The target was a cytochrome b5 heme-binding domain-containing protein from Oppiidae.

Target sequence: MSNNKSAKSYTIDEVAKHKTKDSLWIIISGEVFDVTKFVAKHPGGCDPIMNFAGKDATNAFVGTHSDNADKLKTQYKIGVIKKP

Starting nanobody, numbered sequentially along the chain: DVQLVESGGGLVNPGGSLRLSCAASGRIPSYYFTGWFRQAPGKEREFVVAINSDGIILDAVSLEGRFTISRDNAKNTVYLQINSLRPEDTAVYYCASFSFYSFLLGGGGLPNAYWGQGTLVTVSS

Co-folded model of the target and the binder:
């Protein structure tokens, strides 16, 4: 079994390893997002995202409209966080 | 209607400090961040620091922690303490309120953000 993107899960410790501009992941509401492409395209404008590099960013996204959440998932979601 | 009004800009010596204020009026969604961007002559506008109503802070790591933000929720006012000022900090400082979601989806742009008029900070060389 090679890749299973829809079932991929990660621990918090695995996500925490992805905290640089070369590989940058964030957690939103239990879902894992790889935003490395965003950072690569916008090196001068990415500073706010670095505050959550490899960490849980859920509180920064509270109250966001569902259409924006769907767009973010399509572009960046790579999996979910494993239950403790 | 939302208005952001900055104050506290001025001329300072290198190594000095300034405190900027941004008073907000009107309805801003509670999940918006309010904070500061700056634009030096001939340069692109750059992010400095922002805070939301829950006290979550976004800061620019390139500014070496010289910029400290705080919020008075009762006054709906955000403050920026700028320490150890350098000539390269000379810029117009703009208060802005924005959604972090829109920032990420807009590719670093700020659609639907609210902007103040700006306040000039000049650090003598």
């Amino acid at each position: 079994m090679s890749n299973n993107k829809s079932a991929k899960s990660y621990t918090i410790d695995e996500v925490a390893k992805h905290k640089t501009k070369d590989s940058l992941w964030i957690i939103i509401s239990g879902e894992v997002f790889d935003v490395t492409k965003f950072v690569a395209k916008h090196p001068g404008g990415c500073d706010p995202i670095m505050n959550f590099a490899g960490k849980d960013a859920t509180n920064a996204f509270v109250g966001t409209h569902s259409d924006n959440a769907d767009k973010l998932k399509t572009q960046y979601k790579i999996g979910v966080i494993k239950k403790p | 209607d939302v208005q952001l009004v900055e104050s506290g800009g001025g001329l300072v010596n290198p190594g000095g400090s300034l405190r900027l204020s941004c008073a907000a009026s009107g309805r801003i969604p509670s999940y918006y961040f309010t904070g500061w961007f700056r634009q030096a002559p001939g340069k692109e506008r750059e992010f400095v620091v922002a805070i939301n109503s829950d006290g979550i802070i976004l800061d620019a790591v390139s500014l070496e922690g010289r910029f400290t933000i705080s919020r008075d929720n009762a006054k709906n006012t955000v403050y920026l303490q700028i320490n150890s000022l350098r000539p390269e900090d000379t810029a117009v400082y703009y208060c802005a309120s924005f959604s972090f979601y829109s920032f990420l989806l807009g590719g670093g742009g700020l659609p639907n953000a609210y902007w103040g008029q700006g306040t000039l900070v000049t650090v003598s060389s």

All structures and binding effects here were computed, and none was measured experimentally.

## Design 1

Taken as a pair, L58T+L105F appeared binding-neutral in the predictions, so the starting nanobody remained the parent sequence. In CDR2, L58 had rested against target N51 and F52, whereas T58 hydrogen-bonded to N51 and the P48 backbone. In CDR3, F105 left target N68 and K71, kept L72 and reached the aromatic F38, F61 and Y76. The binder shifted and its F100 lost target P48 and I49, which may have offset the gains.

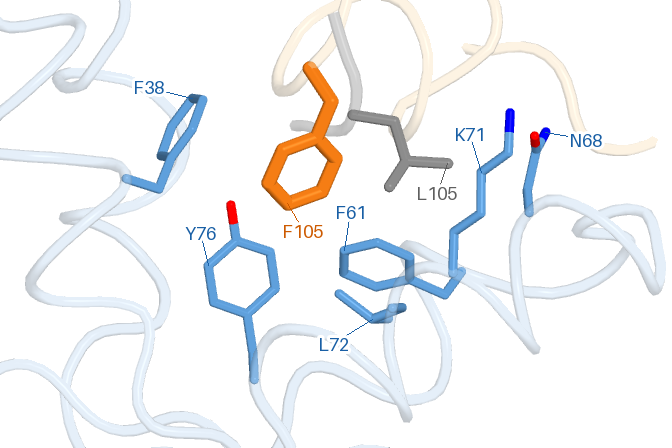
L105F beside target F38, F61, L72 and Y76, with the old side chain gray, the new one orange and target residues blue. Each close-up shows one of several predicted models, with close polar atoms joined by dashes; the text follows the consensus of the predictions, so the two can differ.

## Design 2

The predicted binding outlook for F100D+L105D was negative, and the variant could not be placed reliably. Binder F100 had covered a hydrophobic patch of target P48, I49, F52, A60 and F61, while L105 had lain along target N68, K71 and L72. Burying charged aspartates on these surfaces was probably costly.

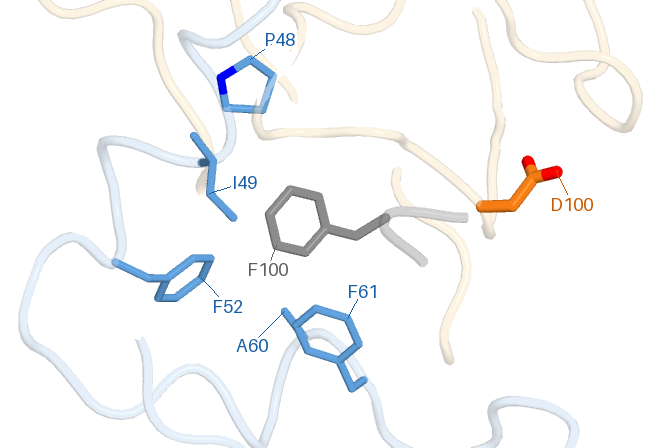
F100D overlaid on the parent pose, with target P48, I49, F52, A60 and F61.

## Design 3

When introduced into this binder, I57L+L58E+L104M impaired predicted binding and left the binding mode uncertain. Binder I57 had only grazed target N51, but L58 had leaned on N51 and F52, and L104 had sat among target F38, I49, F61 and L72. Either a charge beside F52 or a more flexible side chain in that hydrophobic pocket could have been responsible.

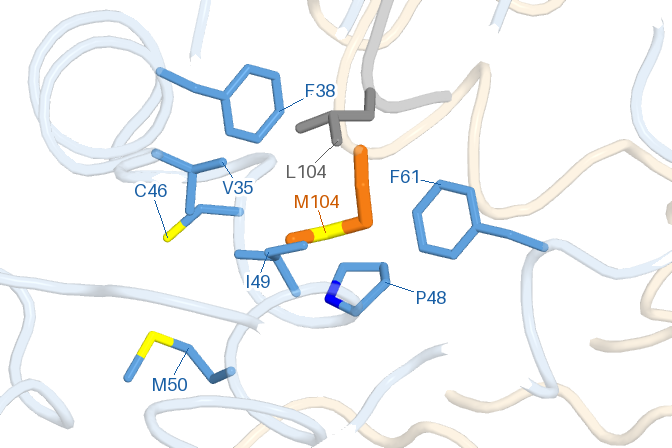
L104M overlaid on the parent pose, near target V35, F38, I49 and F61.

## Design 4

Taken together, I57P+F103I appeared to favor binding in the model, and this became the parent sequence. Binder P57 stayed at the edge of target N51. I103 kept the phenylalanine's contacts with target F38 and P48 and added I49, suggesting that a compact branched side chain fitted well, though neither mutation was tested alone. Binder L104 gained target V35 and binder F47 gained D47, while binder Y101 gave up packing against A69 and L72 and hydrogen-bonded to N68.

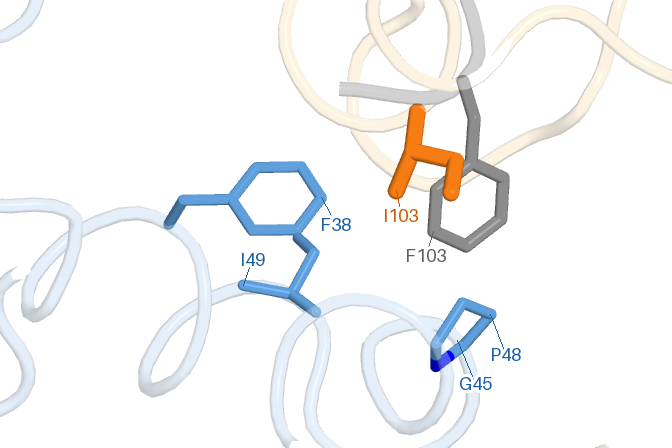
F103I beside target F38, G45, P48 and I49.

## Design 5

For N52T+Y101W, the modeled binding outlook was negative. Binder position 52 lost its faint contact with target N59. W101 added target A69 and L72 and moved its hydrogen bond from N68 to T64, but binder L105 lost L72. The larger ring may have gained its contacts at that neighbor's expense.

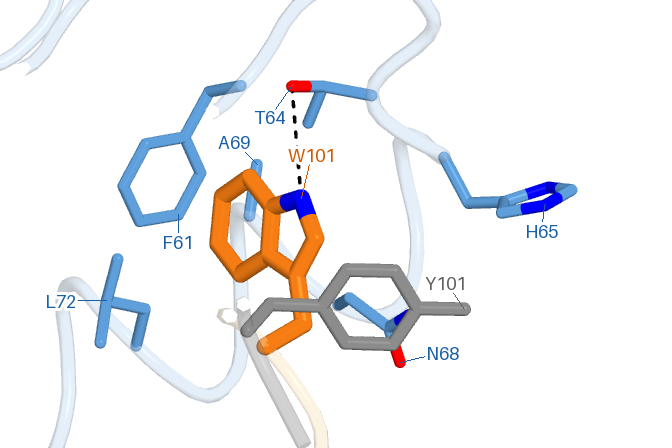
Y101W among target F61, T64, N68, A69 and L72.

## Design 6

Introducing Y31F+L104Y sharply impaired predicted binding, and no dependable complex emerged. Binder Y31, in CDR1, had touched target G63. L104 had filled the pocket of target V35, F38, I49, F61, L72 and Y76, with its backbone hydrogen-bonded to Y76. Tyrosine's bulk and hydroxyl in that pocket seemed a likelier cause than the small change at 31.

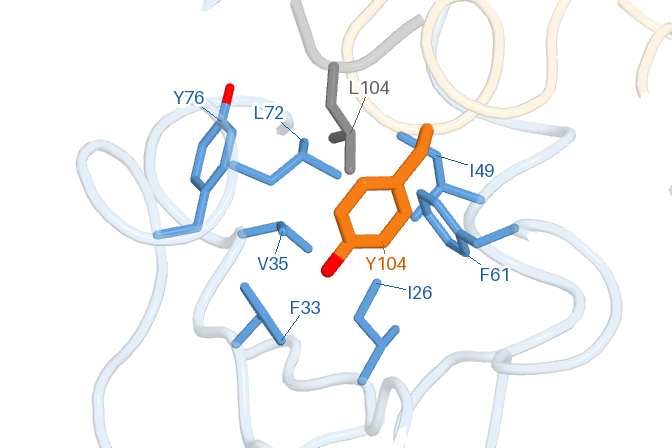
L104Y overlaid on the parent pose, near target V35, I49, F61, L72 and Y76.

## Design 7

As a set, Y31Q+L104W+G108H was predicted to disfavor binding strongly, and the binder's position was unresolved. Tryptophan was plausibly too large for the pocket that had held binder L104. However, the design also removed the ring next to target G63 and added a side chain where binder G108 had skimmed target F38, H42 and G45.

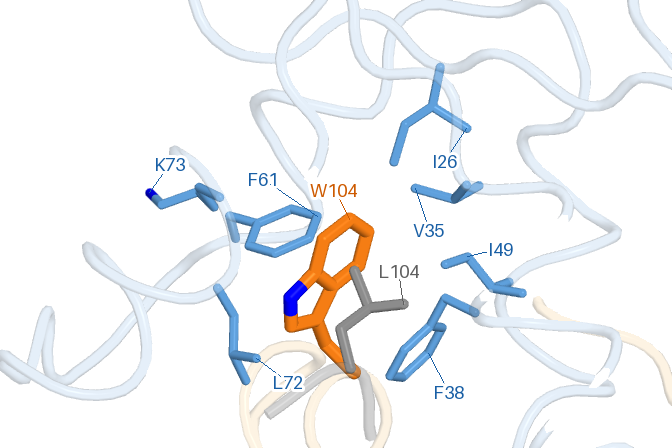
L104W with target I26, V35, F38, I49, F61 and L72.

## Design 8

The computed binding outlook for Y31M+P57L+G108R was strongly negative. Binder position 31 moved from target G63 to V62, L57 stayed marginal at N51, and R108 only brushed H42. Binder L104 also stopped packing against target Y76. These modest contact changes did not explain so large a drop.

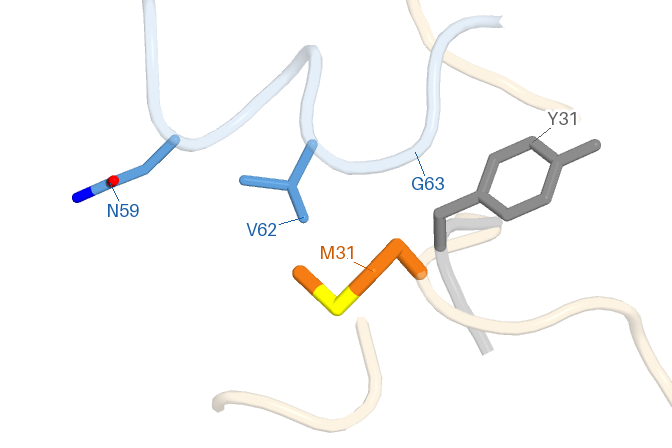
Y31M near target N59, V62 and G63.

## Design 9

In this binder, F100E+I103F+L105Y greatly weakened predicted binding, leaving no trustworthy placement. Position 103 merely reverted to its starting residue, and tyrosine enlarged the side chain that had met target N68, K71 and L72. Glutamate was the main suspect because, as in design 2, a charge replaced the ring covering target I49, F52 and F61.

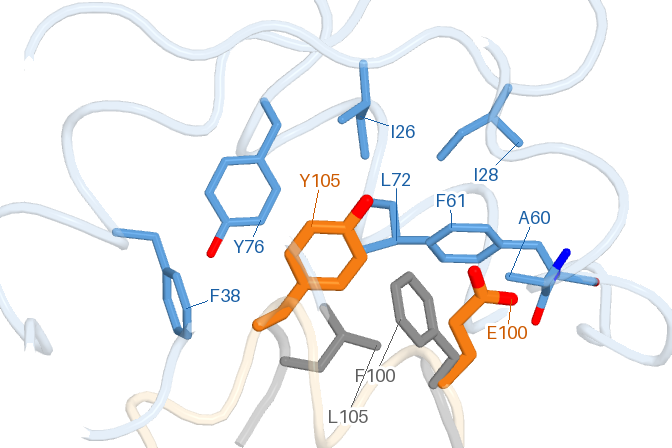
F100E+L105Y overlaid on the parent pose, near target F38, A60, F61, L72 and Y76.

## Design 10

Taken together, I103V+L105N appeared to disfavor binding heavily in the model, which settled on no clear arrangement. Valine shortened the side chain that had reached target F38, P48 and I49, and asparagine replaced the leucine against target L72 with a polar group. Both probably removed useful nonpolar surface.

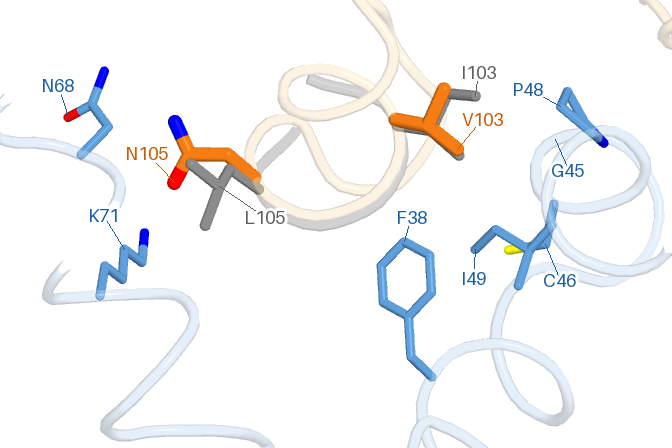
I103V+L105N with target F38, P48, I49, N68 and K71.

## Design 11

F100P+L104N had a strongly negative predicted binding outlook, with no credible docking. Proline removed the ring against target F52 and F61 and restricted the CDR3 backbone. Asparagine, although near leucine in size, offered an amide to the greasy pocket around target F38 and I49. Either could have undone the hydrophobic core of the interface.

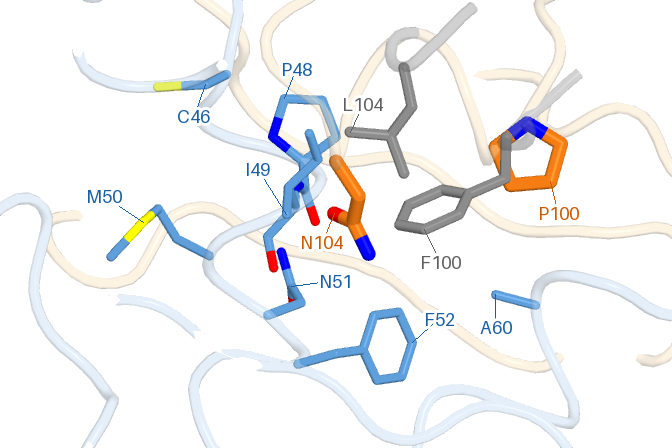
F100P+L104N overlaid on the parent pose, near target P48, I49, F52 and A60.

## Design 12

When introduced into the parent sequence, Y101L+G108S severely impaired modeled binding and left the new contacts undetermined. Binder Y101 had lain against target F61, T64 and N68, and a leucine side chain could not reproduce its hydrogen bond to N68. Serine at 108 may also have hindered a glycine-dependent turn near target H42.

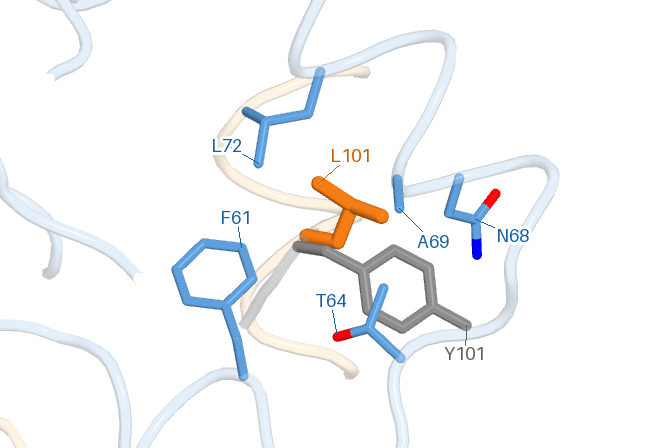
Y101L with target F61, T64, N68, A69 and L72.

## Design 13

As a pair, Y101H+L104H was predicted to disfavor binding strongly, and no reliable orientation was found. Histidine shortened the ring system that had reached target T64 and N68. At binder position 104 it put a polar ring in place of a buried leucine, probably a poor match for target I49, F61 and L72.

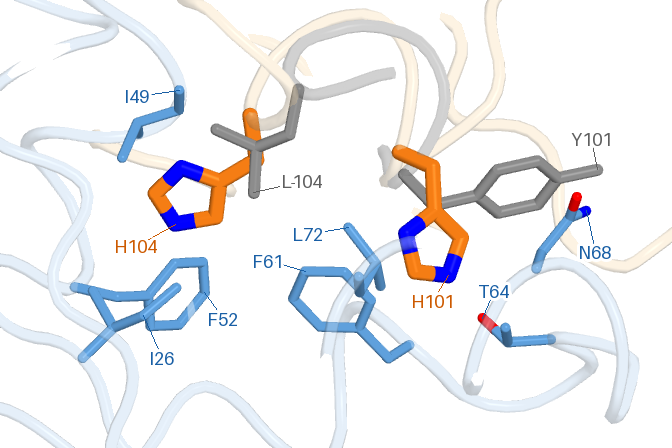
Y101H+L104H overlaid on the parent pose, near target I49, F61, T64, N68 and L72.

## Design 14

The predicted binding outlook for F33I+D59W+Y101T was positive, and all three mutations entered the parent sequence. Binder T101 left target F61, hydrogen-bonded to T64 instead of N68, and nestled against T64, N68 and L72. Binder I33 drew back from target A60, and W59 lost the backbone hydrogen bond to target N51.

Elsewhere, binder F37 met target P48, binder N52 bonded to the target N59 backbone, and binder L58 traded N51 for N59. Binder F47 and I103 lost their packing with D47 and I49, respectively. Smaller side chains at 33 and 101 may have let the binder reseat, but no single mutation could be credited.

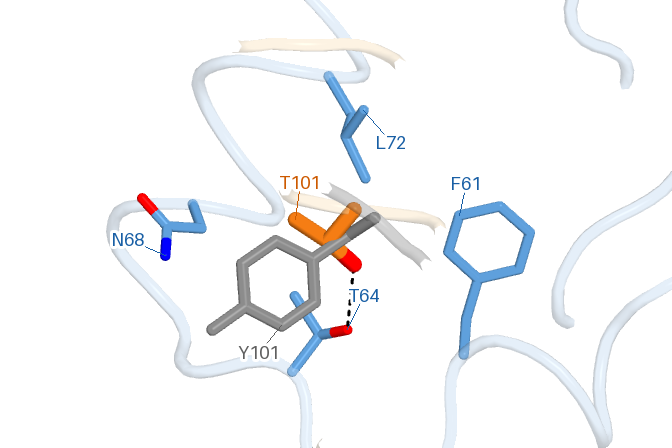
Y101T beside target F61, T64, N68 and L72.

## Design 15

Introducing N52L+L58S greatly impaired predicted binding. Binder L52 touched target F52 but gave up the hydrogen bond to the N59 backbone. S58 only brushed target N51 and F52, where leucine had covered F52, N59 and A60. Binder I56 also lost N59, and a new hydrogen bond from binder D54 to that residue apparently could not compensate for the looser CDR2 packing.

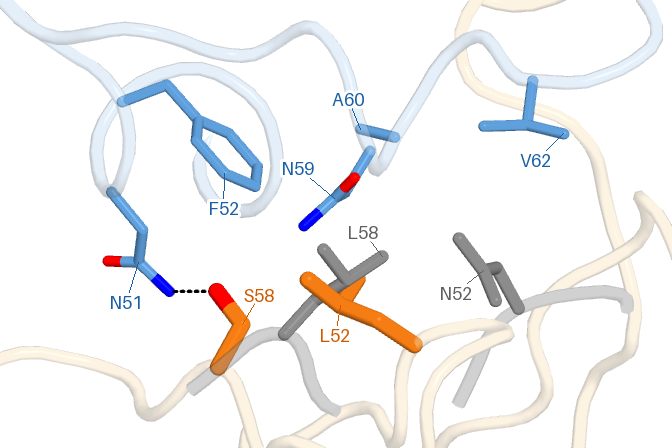
N52L+L58S near target N51, F52, N59 and A60.

## Design 16

Taken together, D54N+L104I appeared to disfavor binding in the model. Binder position 54 stayed on the fringe of target V62. I104 kept target I49, F61, L72 and Y76 but lost V35, F38 and the backbone hydrogen bond to Y76. Isoleucine branches closer to the backbone than leucine and seemed to fill the pocket less well, although binder V61 gained a backbone hydrogen bond to target N51.

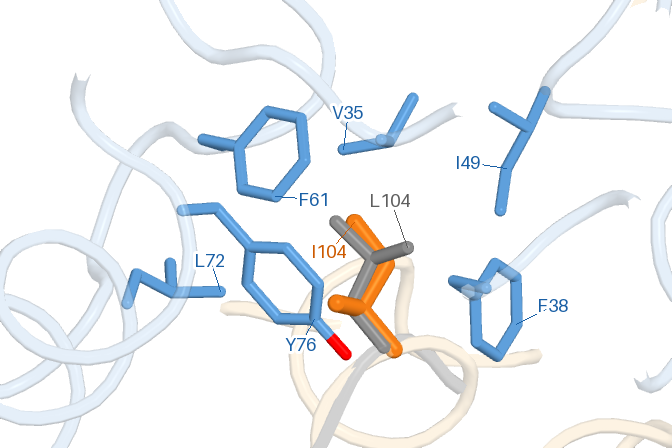
L104I among target V35, F38, I49, F61, L72 and Y76.

## Design 17

For I33V+D54N, the computed binding outlook was positive, and both mutations were kept. Binder V33 and N54 made only glancing contact with target A60 and V62, respectively, as before. The gains lay elsewhere: the backbones of binder F47 and V61 hydrogen-bonded to target D47 and N51, and binder I103 regained I49, suggesting an indirect effect. Because D54N was shared with design 16, L104I was the likelier cause of that earlier loss.

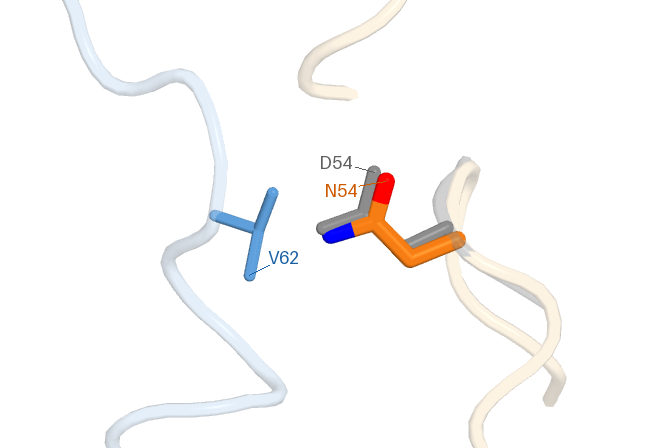
D54N beside target V62.

## Best design

Design 17 was the best overall and was predicted to bind far better than the starting nanobody, from which it differed by F33V+D54N+I57P+D59W+Y101T+F103I.

Final sequence: DVQLVESGGGLVNPGGSLRLSCAASGRIPSYYVTGWFRQAPGKEREFVVAINSNGIPLWAVSLEGRFTISRDNAKNTVYLQINSLRPEDTAVYYCASFSFTSILLGGGGLPNAYWGQGTLVTVSS

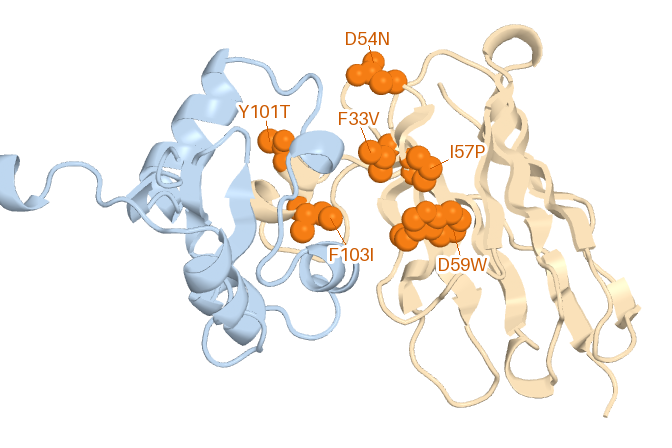
The final complex, with the target pale blue, the binder pale orange and side chains that differ from the start as orange spheres.

## What the predictions favored

Mutations were always combined, so preferences at single positions remained inferences. The predictions favored a hydrophobic CDR3 core: phenylalanine at 100 over target P48, I49, F52, A60 and F61, isoleucine at 103 against F38, P48 and I49, and leucine at 105 along N68, K71 and L72. Leucine suited position 104, in the pocket running from target V35 to Y76, and every design that replaced it fared worse.

Around that core, the models favored threonine at 101 bonding to target T64, asparagine at 52 bonding to the target N59 backbone, and leucine at 58 against target F52. Binder framework residues F37 and F47 covered target P48, while the backbones of binder G107 and G109 bonded to target H42 and G45. Positions 33, 54, 57 and 59 had room for change.

The predictions argued against charged or polar residues at 100, 104 and 105 and against larger rings at 104. More tentatively, they also argued against replacing binder Y31 or G108.